User: Which surface of the target, the CinA C-terminal domain-containing protein from the Terrabacteria group, does this 74-residue minibinder cover? Here are the two chains.
Target sequence: MADDPLADRSELAGLADLAARLGQRCVALGLHIATVESCTGGLVGHLVTEVPGSSAYFVGGFVTYSDELKRETVGVPHDVLAAHGAVSAQVAMAMATGGRARTGADLAVSVTGIAGPAGGSPSKPVGLTYVAVADALGVAVRRHLWTGDRSENKRQSAAAALELLLERVDAAAASVAGPG
Starting binder: MSDDDKEKEEKLRKLIAEYKEKIKAEGVDDPDILDAVAYAAKFLFKNSKDPDNISIRYKKFKDKNTEELIISLR

The two are predicted to dock like this:
Amino acid sequence: MADDPLADRSELAGLADLAARLGQRCVALGLHIATVESCTGGLVGHLVTEVPGSSAYFVGGFVTYSDELKRETVGVPHDVLAAHGAVSAQVAMAMATGGRARTGADLAVSVTGIAGPAGGSPSKPVGLTYVAVADALGVAVRRHLWTGDRSENKRQSAAAALELLLERVDAAAASVAGPG
Amino acid sequence: MSDDDKEKEEKLRKLIAEYKEKIKAEGVDDPDILDAVAYAAKFLFKNSKDPDNISIRYKKFKDKNTEELIISLR
């Protein structure tokens, strides 16, 4: 039984497949997407842009690594950051809604979390991650608590972002295709 | 502020309180998820101006490390 580098290739293939599925759905539905990343450092945008033809639906994104950049580029309110910290459901939602507004995308995904190995606290442990998606219907947020190393936590966070995006794209399709 | 606007704001306040209690009863782990109900509902209220159009859903996944909150227009 091989517990070896081939497992890493399988994980990357899974992420690539997820990004490709997202792209196919966006093209089919005429939807545009944007990203607002923090702890993932651009990994979500990278995975999206690895799909040939992604410029048809990916408008771009921001890597808002600092609190100042969250405020200045996507309009996360100062009082929300002060009250809840950057790694919070409220800031993730504000990043996604702000990113959607700033880019004009139909959907925007945000990721904020603590990849580790340092940076955690008793109330906000290493691995804590919030992923949010803003769309025409509203906003969704998921809280995750990953248990891997820094690289695994970043990959898990990117996967979660793509998964939530895909779910919200499919929800938008159901809304448009509804009776009426 | 009109009487209609005051009535809608009061209805929004009651909606938020009601859903926060429901989510507490489901055993929410993350107080930030609980507090985010008000944040997201007020955000959507600014756009729709009618709390009857706001839907709030919470889900705690079996893996115990994942919680979800969705706040949307009906």

Model: It covers a patch made of helices beside a strand. The target's helices supply Val80, His84, Met93, Ala94 and Thr97, and its strand runs from Val139 to Leu145. The binder's second helix lies over the helical part, with Tyr39 on Val80, Gln90, Met93 and Ala94. The binder's last strand, residues 66 to 73, pairs backbone to backbone with the target strand. The patch is rich in positive charge: target Lys124, Arg142 and Arg143 sit opposite binder Asp32, Glu68, and Asp30 with Glu67. Everything here, structures and binding effects alike, is computed; none of it has been measured in a laboratory.

User: Take the starting design as the incumbent. Assume Ile33 to Pro, Phe43 to Leu and Phe61 to Ala are introduced together. Ile33 rests on target Arg143, Phe43 rests on target Thr97, and Phe61 only grazes target Arg142. Is binding predicted to drop?

Model: Yes, it's predicted to drop by a large margin, so the incumbent stays. Pro33 merely skims Arg143, Leu43 turns to target Met93, and Ala61 has no steady contact. Binder Asp30 also loses its contacts with target Tyr130 and its packing on Arg143. A likely factor is the smaller nonpolar surface left by the three swaps, though their effects can't be separated.

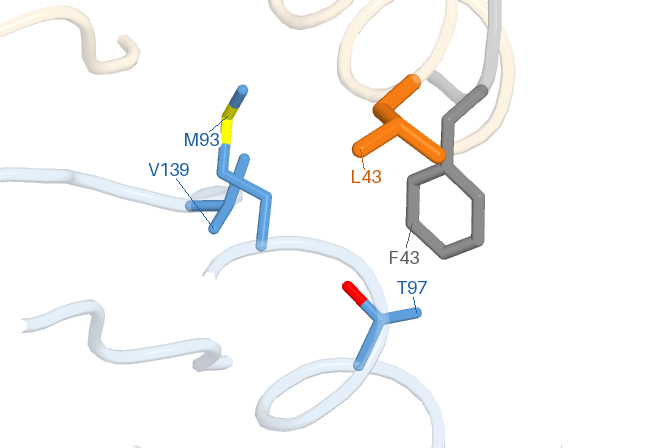
Phe43 to Leu near target residues Met93, Thr97 and Val139, with the old side chain gray, the new one orange and the target blue. Throughout, dashed lines are the polar contacts of just the one model drawn; the text counts only contacts that most of the models share.

User: Up, down or flat: predicted binding after Ala36 to Met plus Phe61 to His? Ala36 sits on target Gln90 and Met93, and Phe61 grazes Arg142.

Model: Down, and steeply, in the prediction; the incumbent is unchanged. Met36 now lies on target Ala89 instead, and His61 holds nothing steadily. Asp30 again loses Tyr130 and its packing on Arg143. Perhaps the longer methionine crowds a spot that suits a small residue, but the His61 swap came along with it.

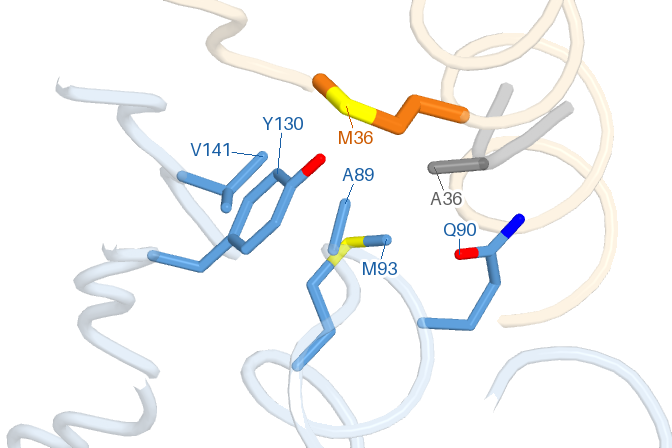
Ala36 to Met beside target residues Ala89, Gln90, Met93, Tyr130 and Val141.

User: Imagine a mutant that differs from the incumbent only by Ile33 to Glu and Phe43 to Tyr. Ile33 packs on target Arg143, and Phe43 on Thr97. How would its predicted affinity compare?

Model: Much lower than the incumbent's, which therefore stays. Tyr43 keeps Thr97, but Glu33 only brushes Arg143. Binder Asp35 picks up hydrogen bonds to target His84 and Gln90, while Asp30 loses Tyr130 and its packing on Arg143. A negative charge near an arginine should be welcome, so charge alone doesn't explain the drop; lost nonpolar contact at position 33 may matter more.

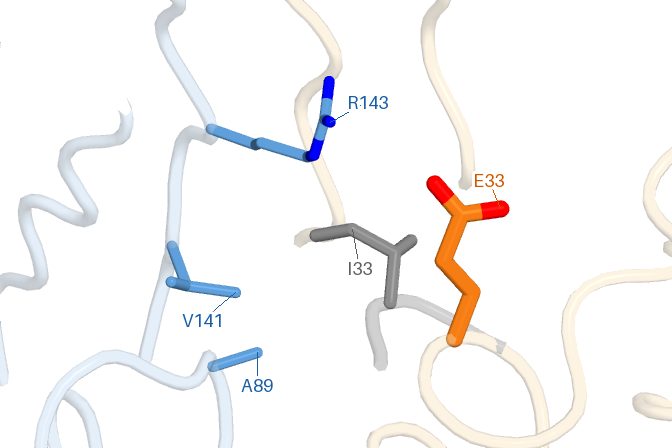
Ile33 to Glu near target residues Ala89, Val141 and Arg143.

User: Suppose someone swaps in Phe43 to Tyr, Ile56 to Val and Ser72 to Gln. Phe43 packs on target Thr97, Ile56 touches nothing steadily, and Ser72 packs on Leu137. Is that an upgrade for binding?

Model: Yes, a predicted upgrade, and this mutant becomes the incumbent. Tyr43 stays on Thr97, Val56 remains without contact, and Gln72 keeps Leu137 while adding a hydrogen bond to target Arg168. There is a price: Thr66 loses target His144, and Glu67 loses its salt bridge with Arg143. The longer, polar glutamine probably helps by reaching Arg168, but the three swaps aren't tested apart.

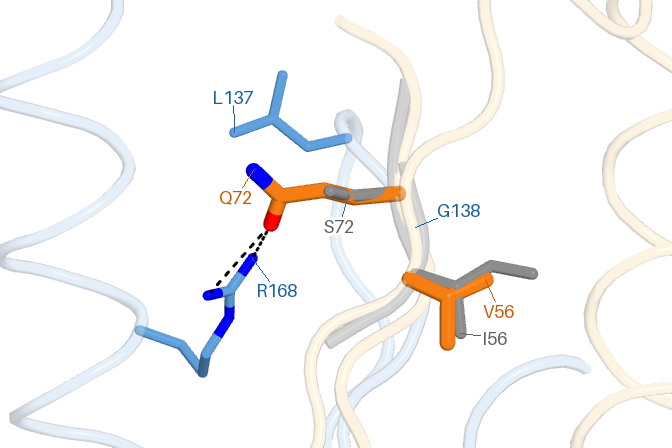
Ser72 to Gln and Ile56 to Val, with target residues Leu137, Gly138 and Arg168.

User: On that new incumbent, do Leu44 to Met, Phe61 to Met and Leu69 to Met leave binding intact? Leu44 packs on target Gly138, Phe61 grazes Arg142, and Leu69 makes a backbone hydrogen bond with Val141.

Model: No, the set is predicted to impair binding badly, and the incumbent holds. Yet Met44 keeps Gly138, Met61 packs on Arg142, and Met69 keeps its backbone bond while packing on target Met93 and Val141. Thr66 regains His144; Ala36 loses Met93. These contacts don't account for so large a fall.

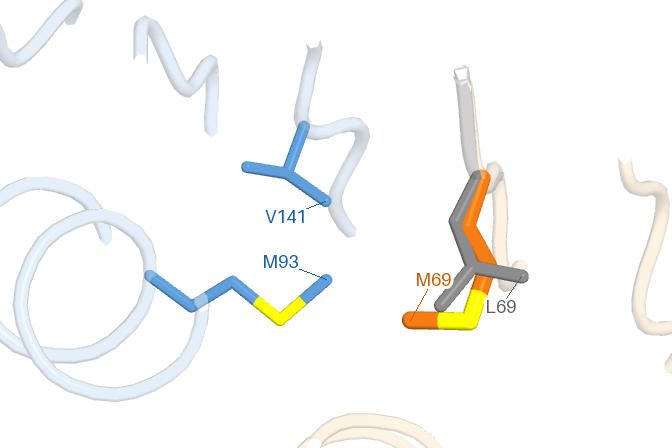
Leu69 to Met against target residues Met93 and Val141.

User: Assume Asp32 to Glu, Asp35 to Phe and Ile70 to Met are introduced. Asp32 packs on target Ser88 and Tyr130 and forms a salt bridge with Lys124, Asp35 grazes Gln90, and Ile70 packs on Ala140. Is binding predicted to drop?

Model: Yes, it's predicted to drop clearly, so the incumbent remains. Glu32 trades all its old contacts for a hydrogen bond to target His84. Phe35 packs on His84, and Met70 covers Ala140 and Arg168, but Ile33 comes off Arg143. Losing the opposite-charge pairing with Lys124 is a plausible cause, with the other two swaps still in question.

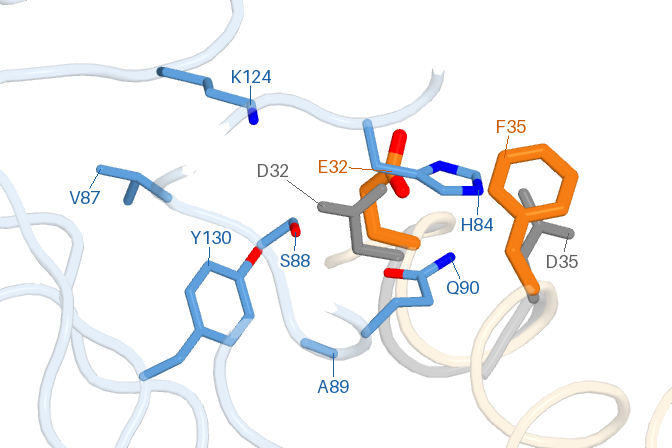
Asp32 to Glu and Asp35 to Phe, with target residues His84, Val87, Ser88, Ala89, Gln90, Lys124 and Tyr130.

User: Up, down or flat: predicted binding after Asp32 to Thr with Leu69 to Ser? Asp32 has those same contacts with target Ser88, Tyr130 and Lys124, and Leu69 has its backbone bond with Val141.

Model: Down, by a wide margin in the prediction, and the incumbent stays. Thr32 just grazes target Gln90 and Tyr130, while Ser69 keeps the backbone bond. Thr66 regains His144, but Asp30 loses Tyr130 and its packing on Arg143. Threonine has no charge to offer Lys124, and serine offers less nonpolar surface than leucine; either could contribute.

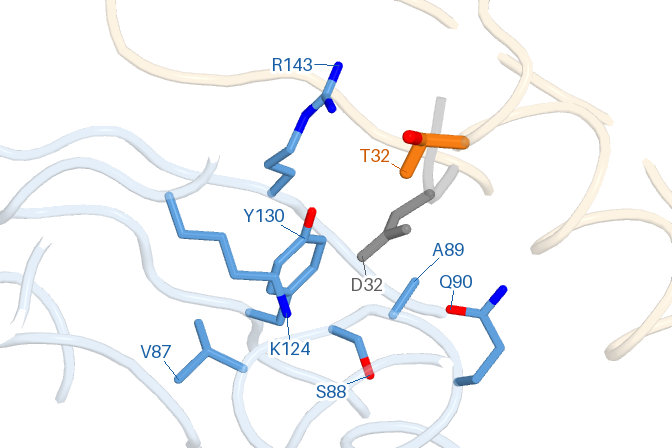
Asp32 to Thr near target residues Val87, Ser88, Ala89, Gln90, Lys124, Tyr130 and Arg143.

User: Imagine a mutant that differs from the incumbent only by Tyr39 to Trp and Ala40 to Gly. Tyr39 packs on target Val80, Gln90, Met93 and Ala94, and Ala40 on Met93. How would its predicted affinity compare?

Model: Higher than the incumbent's, so it takes over that role. Trp39 keeps Met93 and Ala94 and gains target Thr97, but gives up Val80 and Gln90. Gly40 only skims Met93, Ala36 loses Met93, and Leu69 now packs on Val141. Tryptophan's larger aromatic surface probably suits this largely nonpolar area, though the glycine's share is unknown.

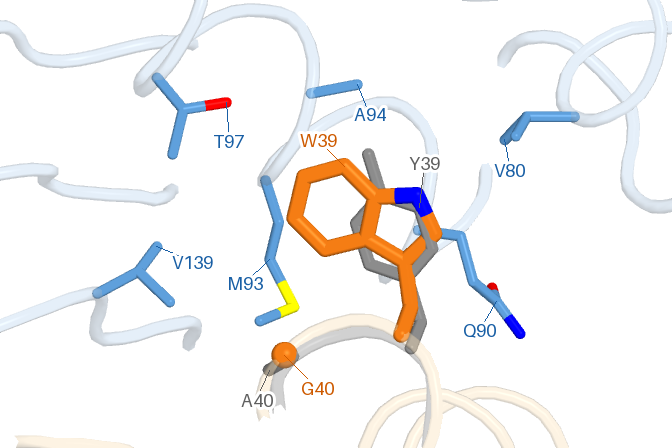
Tyr39 to Trp and Ala40 to Gly, with target residues Val80, Gln90, Met93, Ala94, Thr97 and Val139.

User: With Trp39 and Gly40 now in the incumbent, suppose someone swaps in Lys22 to Arg, Ile71 to Val and Leu73 to Val. Lys22 touches nothing steadily; Ile71 and Leu73 make backbone hydrogen bonds with target Val139 and Leu137. Is that an upgrade?

Model: No, the prediction is more of a wash, and the incumbent stays. Arg22 remains without contact. Both valines keep their backbone bonds, and Val73 also packs on Leu137. Ala36 loses target Gln90, and Leu69 loses its packing on Val141. The preserved strand pairing probably explains the tolerance.

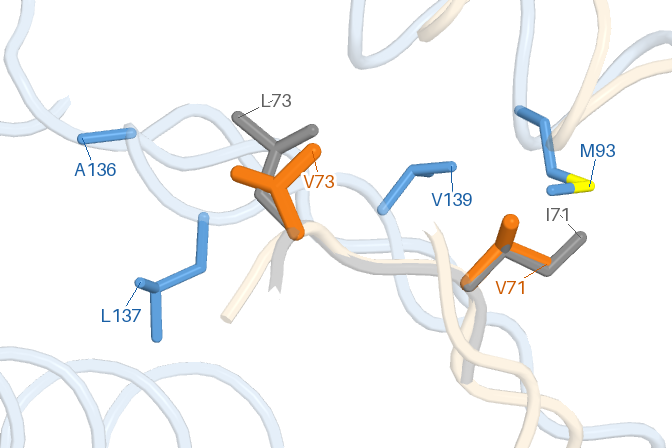
Ile71 to Val and Leu73 to Val beside target residues Met93, Ala136, Leu137 and Val139.

User: Do Ala36 to Ser and Phe61 to Tyr leave binding intact? Ala36 packs on target Gln90, and Phe61 grazes Arg142.

Model: Yes, essentially untouched by prediction, so there is no change of incumbent. Ser36 still packs on Gln90, and Tyr61 gains a hydrogen bond to Arg142. Serine is nearly as small as alanine, which probably lets it fit; the new bond brings no visible overall gain.

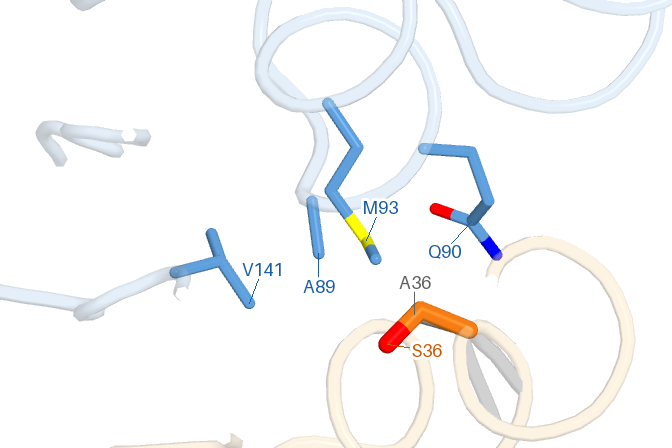
Ala36 to Ser near target residues Ala89, Gln90, Met93 and Val141.

User: Assume Asp30 to Tyr, Glu68 to Asp and Gln72 to Arg are introduced. Asp30 bonds to target Tyr130 and forms a salt bridge with Arg143, Glu68 does likewise with Arg142, and Gln72 packs on Leu137 and hydrogen-bonds to Arg168. Is binding predicted to drop?

Model: Yes, it's predicted to drop heavily, leaving the incumbent in place. Tyr30 packs on target Leu128 and Arg143 without the salt bridge. Asp68 keeps Arg142, and Arg72 keeps Leu137 but now sits near Arg168. Glu67 gains a salt bridge with Arg143, while Asp32 loses Lys124 and Ile33 loses Arg143. Less negative charge and an added positive one fit this basic patch poorly, which may explain much of the fall.

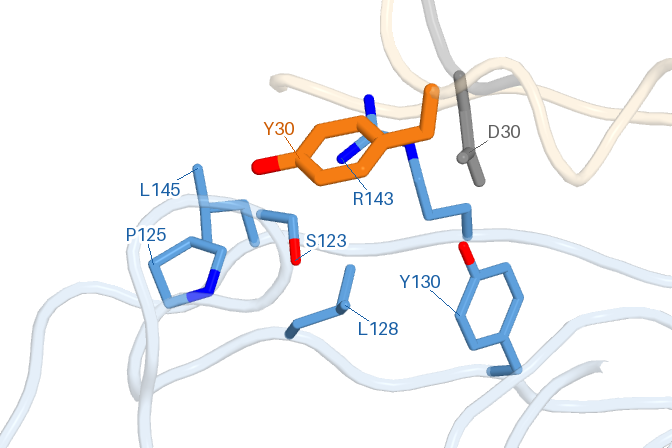
Asp30 to Tyr near target residues Ser123, Pro125, Leu128, Tyr130, Arg143 and Leu145.

User: Up, down or flat: predicted binding after Glu68 to Asp with Leu73 to Val? Glu68 packs on and salt-bridges target Arg142, with Glu167 close by; Leu73 pairs with Leu137 through its backbone.

Model: Down, plainly, in the prediction; the incumbent holds. Asp68 keeps the salt bridge but loses its packing on Arg142. Val73 keeps its backbone bond and packs on Leu137, and Thr66 gains packing on Arg142. Since Val73 also appears in the level mutant with Arg22 and Val71, suspicion falls on the shorter acid at 68, without proof.

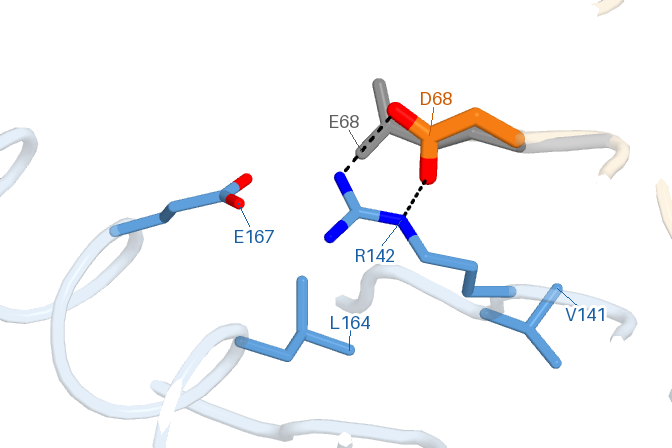
Glu68 to Asp with target residues Val141, Arg142, Leu164 and Glu167.

User: Imagine a mutant that differs from the incumbent only by Thr66 to Ile and Ile71 to Val. Thr66 hydrogen-bonds to target His144, and Ile71 pairs with Val139. How would its predicted affinity compare?

Model: Comparable, roughly unchanged, so the incumbent stays. Ile66 swaps the hydrogen bond for packing on target Arg142 and His144. Val71 keeps its backbone bond, though Leu44 loses Gly138. New nonpolar contact may offset the lost polar one.

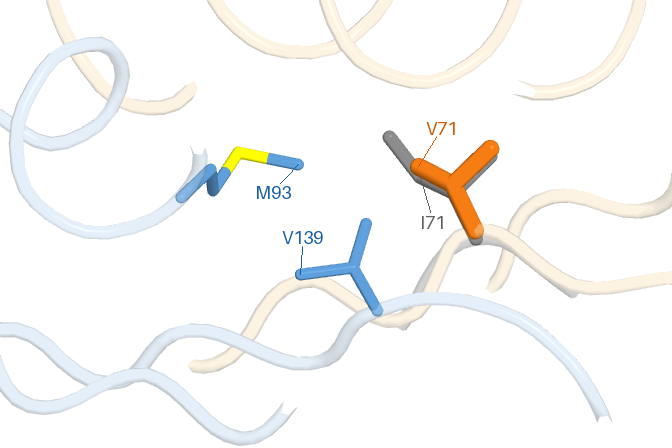
Ile71 to Val beside target residues Met93 and Val139.

User: Suppose someone swaps in Asp30 to Leu, Glu67 to Ile and Leu69 to His. Asp30 holds target Tyr130 and Arg143, Glu67 pairs with Arg143 through its backbone, and Leu69 pairs with and packs on Val141. Is that an upgrade?

Model: No, a severe downgrade by prediction, and the incumbent remains. The model can't place any of the three new residues reliably, so there are no contacts to interpret. Removing two negative charges facing Arg143 is one plausible problem.

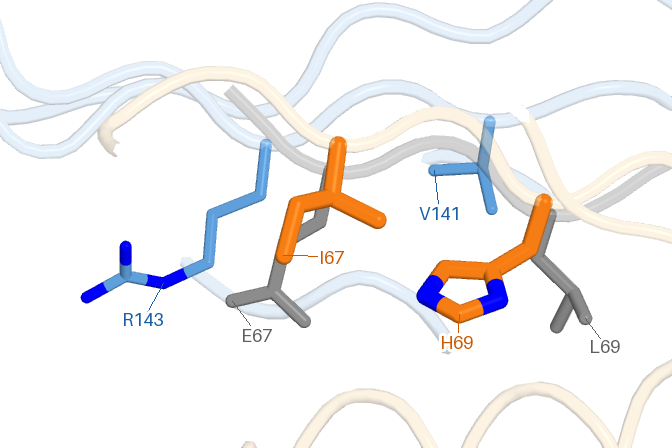
Leu69 to His and Glu67 to Ile, with target residues Val141 and Arg143.

User: Do Phe61 to Leu, Glu68 to Thr and Ile70 to Leu leave binding intact? Phe61 grazes target Arg142, Glu68 packs on and salt-bridges it, and Ile70 packs on Ala140.

Model: Yes, predicted binding is about level, and the incumbent is kept. Leu61 has no steady contact, Thr68 hydrogen-bonds to Arg142, and Leu70 covers Ala140 and Arg168. Thr66 gains packing on Arg142 and His144, while Asn65 loses its contacts with target Leu145. Thr68 still offers Arg142 a polar partner, which may soften the loss of charge.

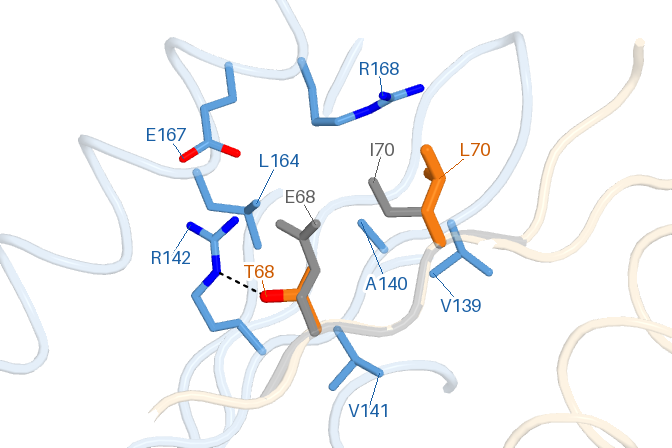
Glu68 to Thr and Ile70 to Leu among target residues Val139, Ala140, Val141, Arg142, Leu164, Glu167 and Arg168.

User: Assume Phe61 to Glu, Glu68 to Gln and Ile71 to Val are introduced. The old residues graze target Arg142, salt-bridge Arg142 and pair with Val139, respectively. Is binding predicted to drop?

Model: No, it's predicted to stay level, with no new incumbent. Glu61 finds no steady contact, Gln68 packs on and hydrogen-bonds to Arg142, and Val71 keeps its backbone bond. Thr66 gains packing on His144, while Leu69 loses its packing on Val141. Glutamine matches glutamate in size and stays polar, which probably helps it substitute.

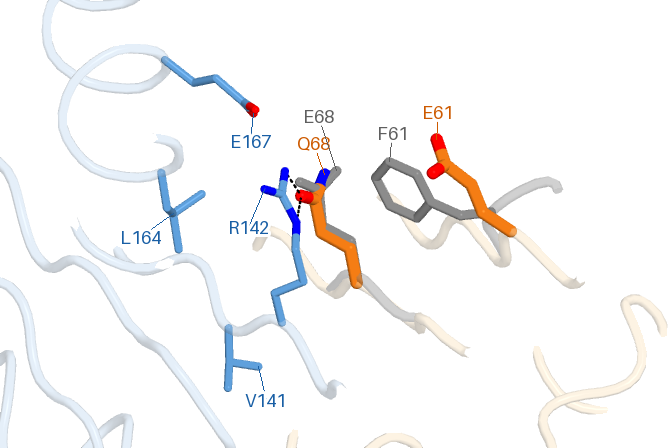
Glu68 to Gln and Phe61 to Glu near target residues Val141, Arg142, Leu164 and Glu167.

User: Up, down or flat: predicted binding after Ala25 to Glu with Ile71 to Val? Ala25 has no steady contact, and Ile71 pairs with target Val139.

Model: Flat, as predicted, so the incumbent stands. Glu25 also stays clear of the target, and Val71 keeps its pairing. Asp32 gains packing on Tyr130, while Ala36 loses Gln90 and Leu69 loses its packing on Val141. A residue away from the interface would be expected to matter little.

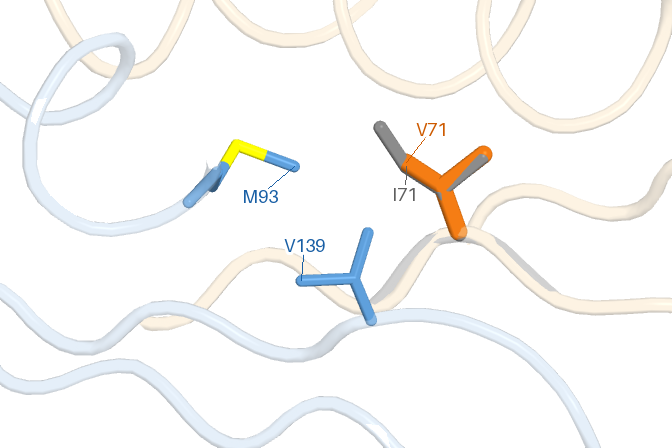
Ile71 to Val with target residues Met93 and Val139.

User: Imagine a mutant that differs from the incumbent only by Ile71 to Val and Leu73 to Val, whose old residues pair with target Val139 and Leu137. How would its predicted affinity compare?

Model: About the same, so the incumbent is retained. Both backbone bonds persist, and Val73 packs on Leu137, while Ala36 loses Gln90 and Leu69 its packing on Val141. Valine is also nonpolar, which probably makes it an adequate stand-in at both places.

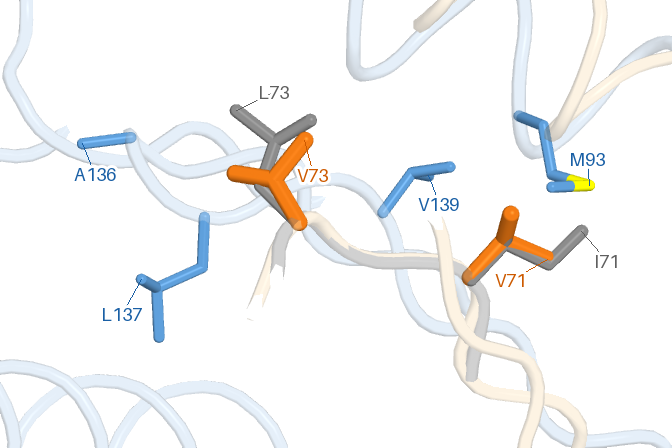
Ile71 to Val and Leu73 to Val near target residues Met93, Ala136, Leu137 and Val139.

User: Which design is the overall best, then?

Model: It's the incumbent carrying Trp39, Gly40, Tyr43, Val56 and Gln72, predicted to bind better than the starting design.
Final binder: MSDDDKEKEEKLRKLIAEYKEKIKAEGVDDPDILDAVAWGAKYLFKNSKDPDNISVRYKKFKDKNTEELIIQLR

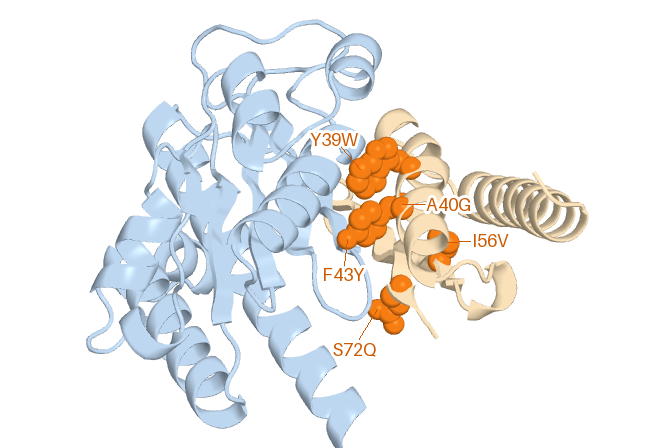
The whole final complex, target pale blue and binder pale orange, with side chains that differ from the start shown as orange spheres.

User: What does this target want from a binder?

Model: The predictions favor a helix with a broad aromatic face at 39 and 43, where Trp39 and Tyr43 meet target Met93, Ala94 and Thr97. Keep position 36 small: serine passes, while methionine appears in a poor mutant. Keep isoleucine at 33, since proline and glutamate both accompany large losses.

Near the target's basic residues, keep aspartate at 30 and 32. Every mutant that changes either one is predicted to be weaker, though always with other swaps present. Position 68 is subtler: threonine and glutamine hold level in their sets, but aspartate appears only in weaker ones, so contact with Arg142 seems to matter more than charge alone. At 72, glutamine fits beside Arg168; avoid arginine there.

Along the strand, preserve the backbone pairing. Valine is tolerated at 71 and 73, but leucine is the safer choice at 69, where methionine, serine and histidine all come with steep predicted losses. Because most swaps arrive in groups, treat these as leanings, not settled rules.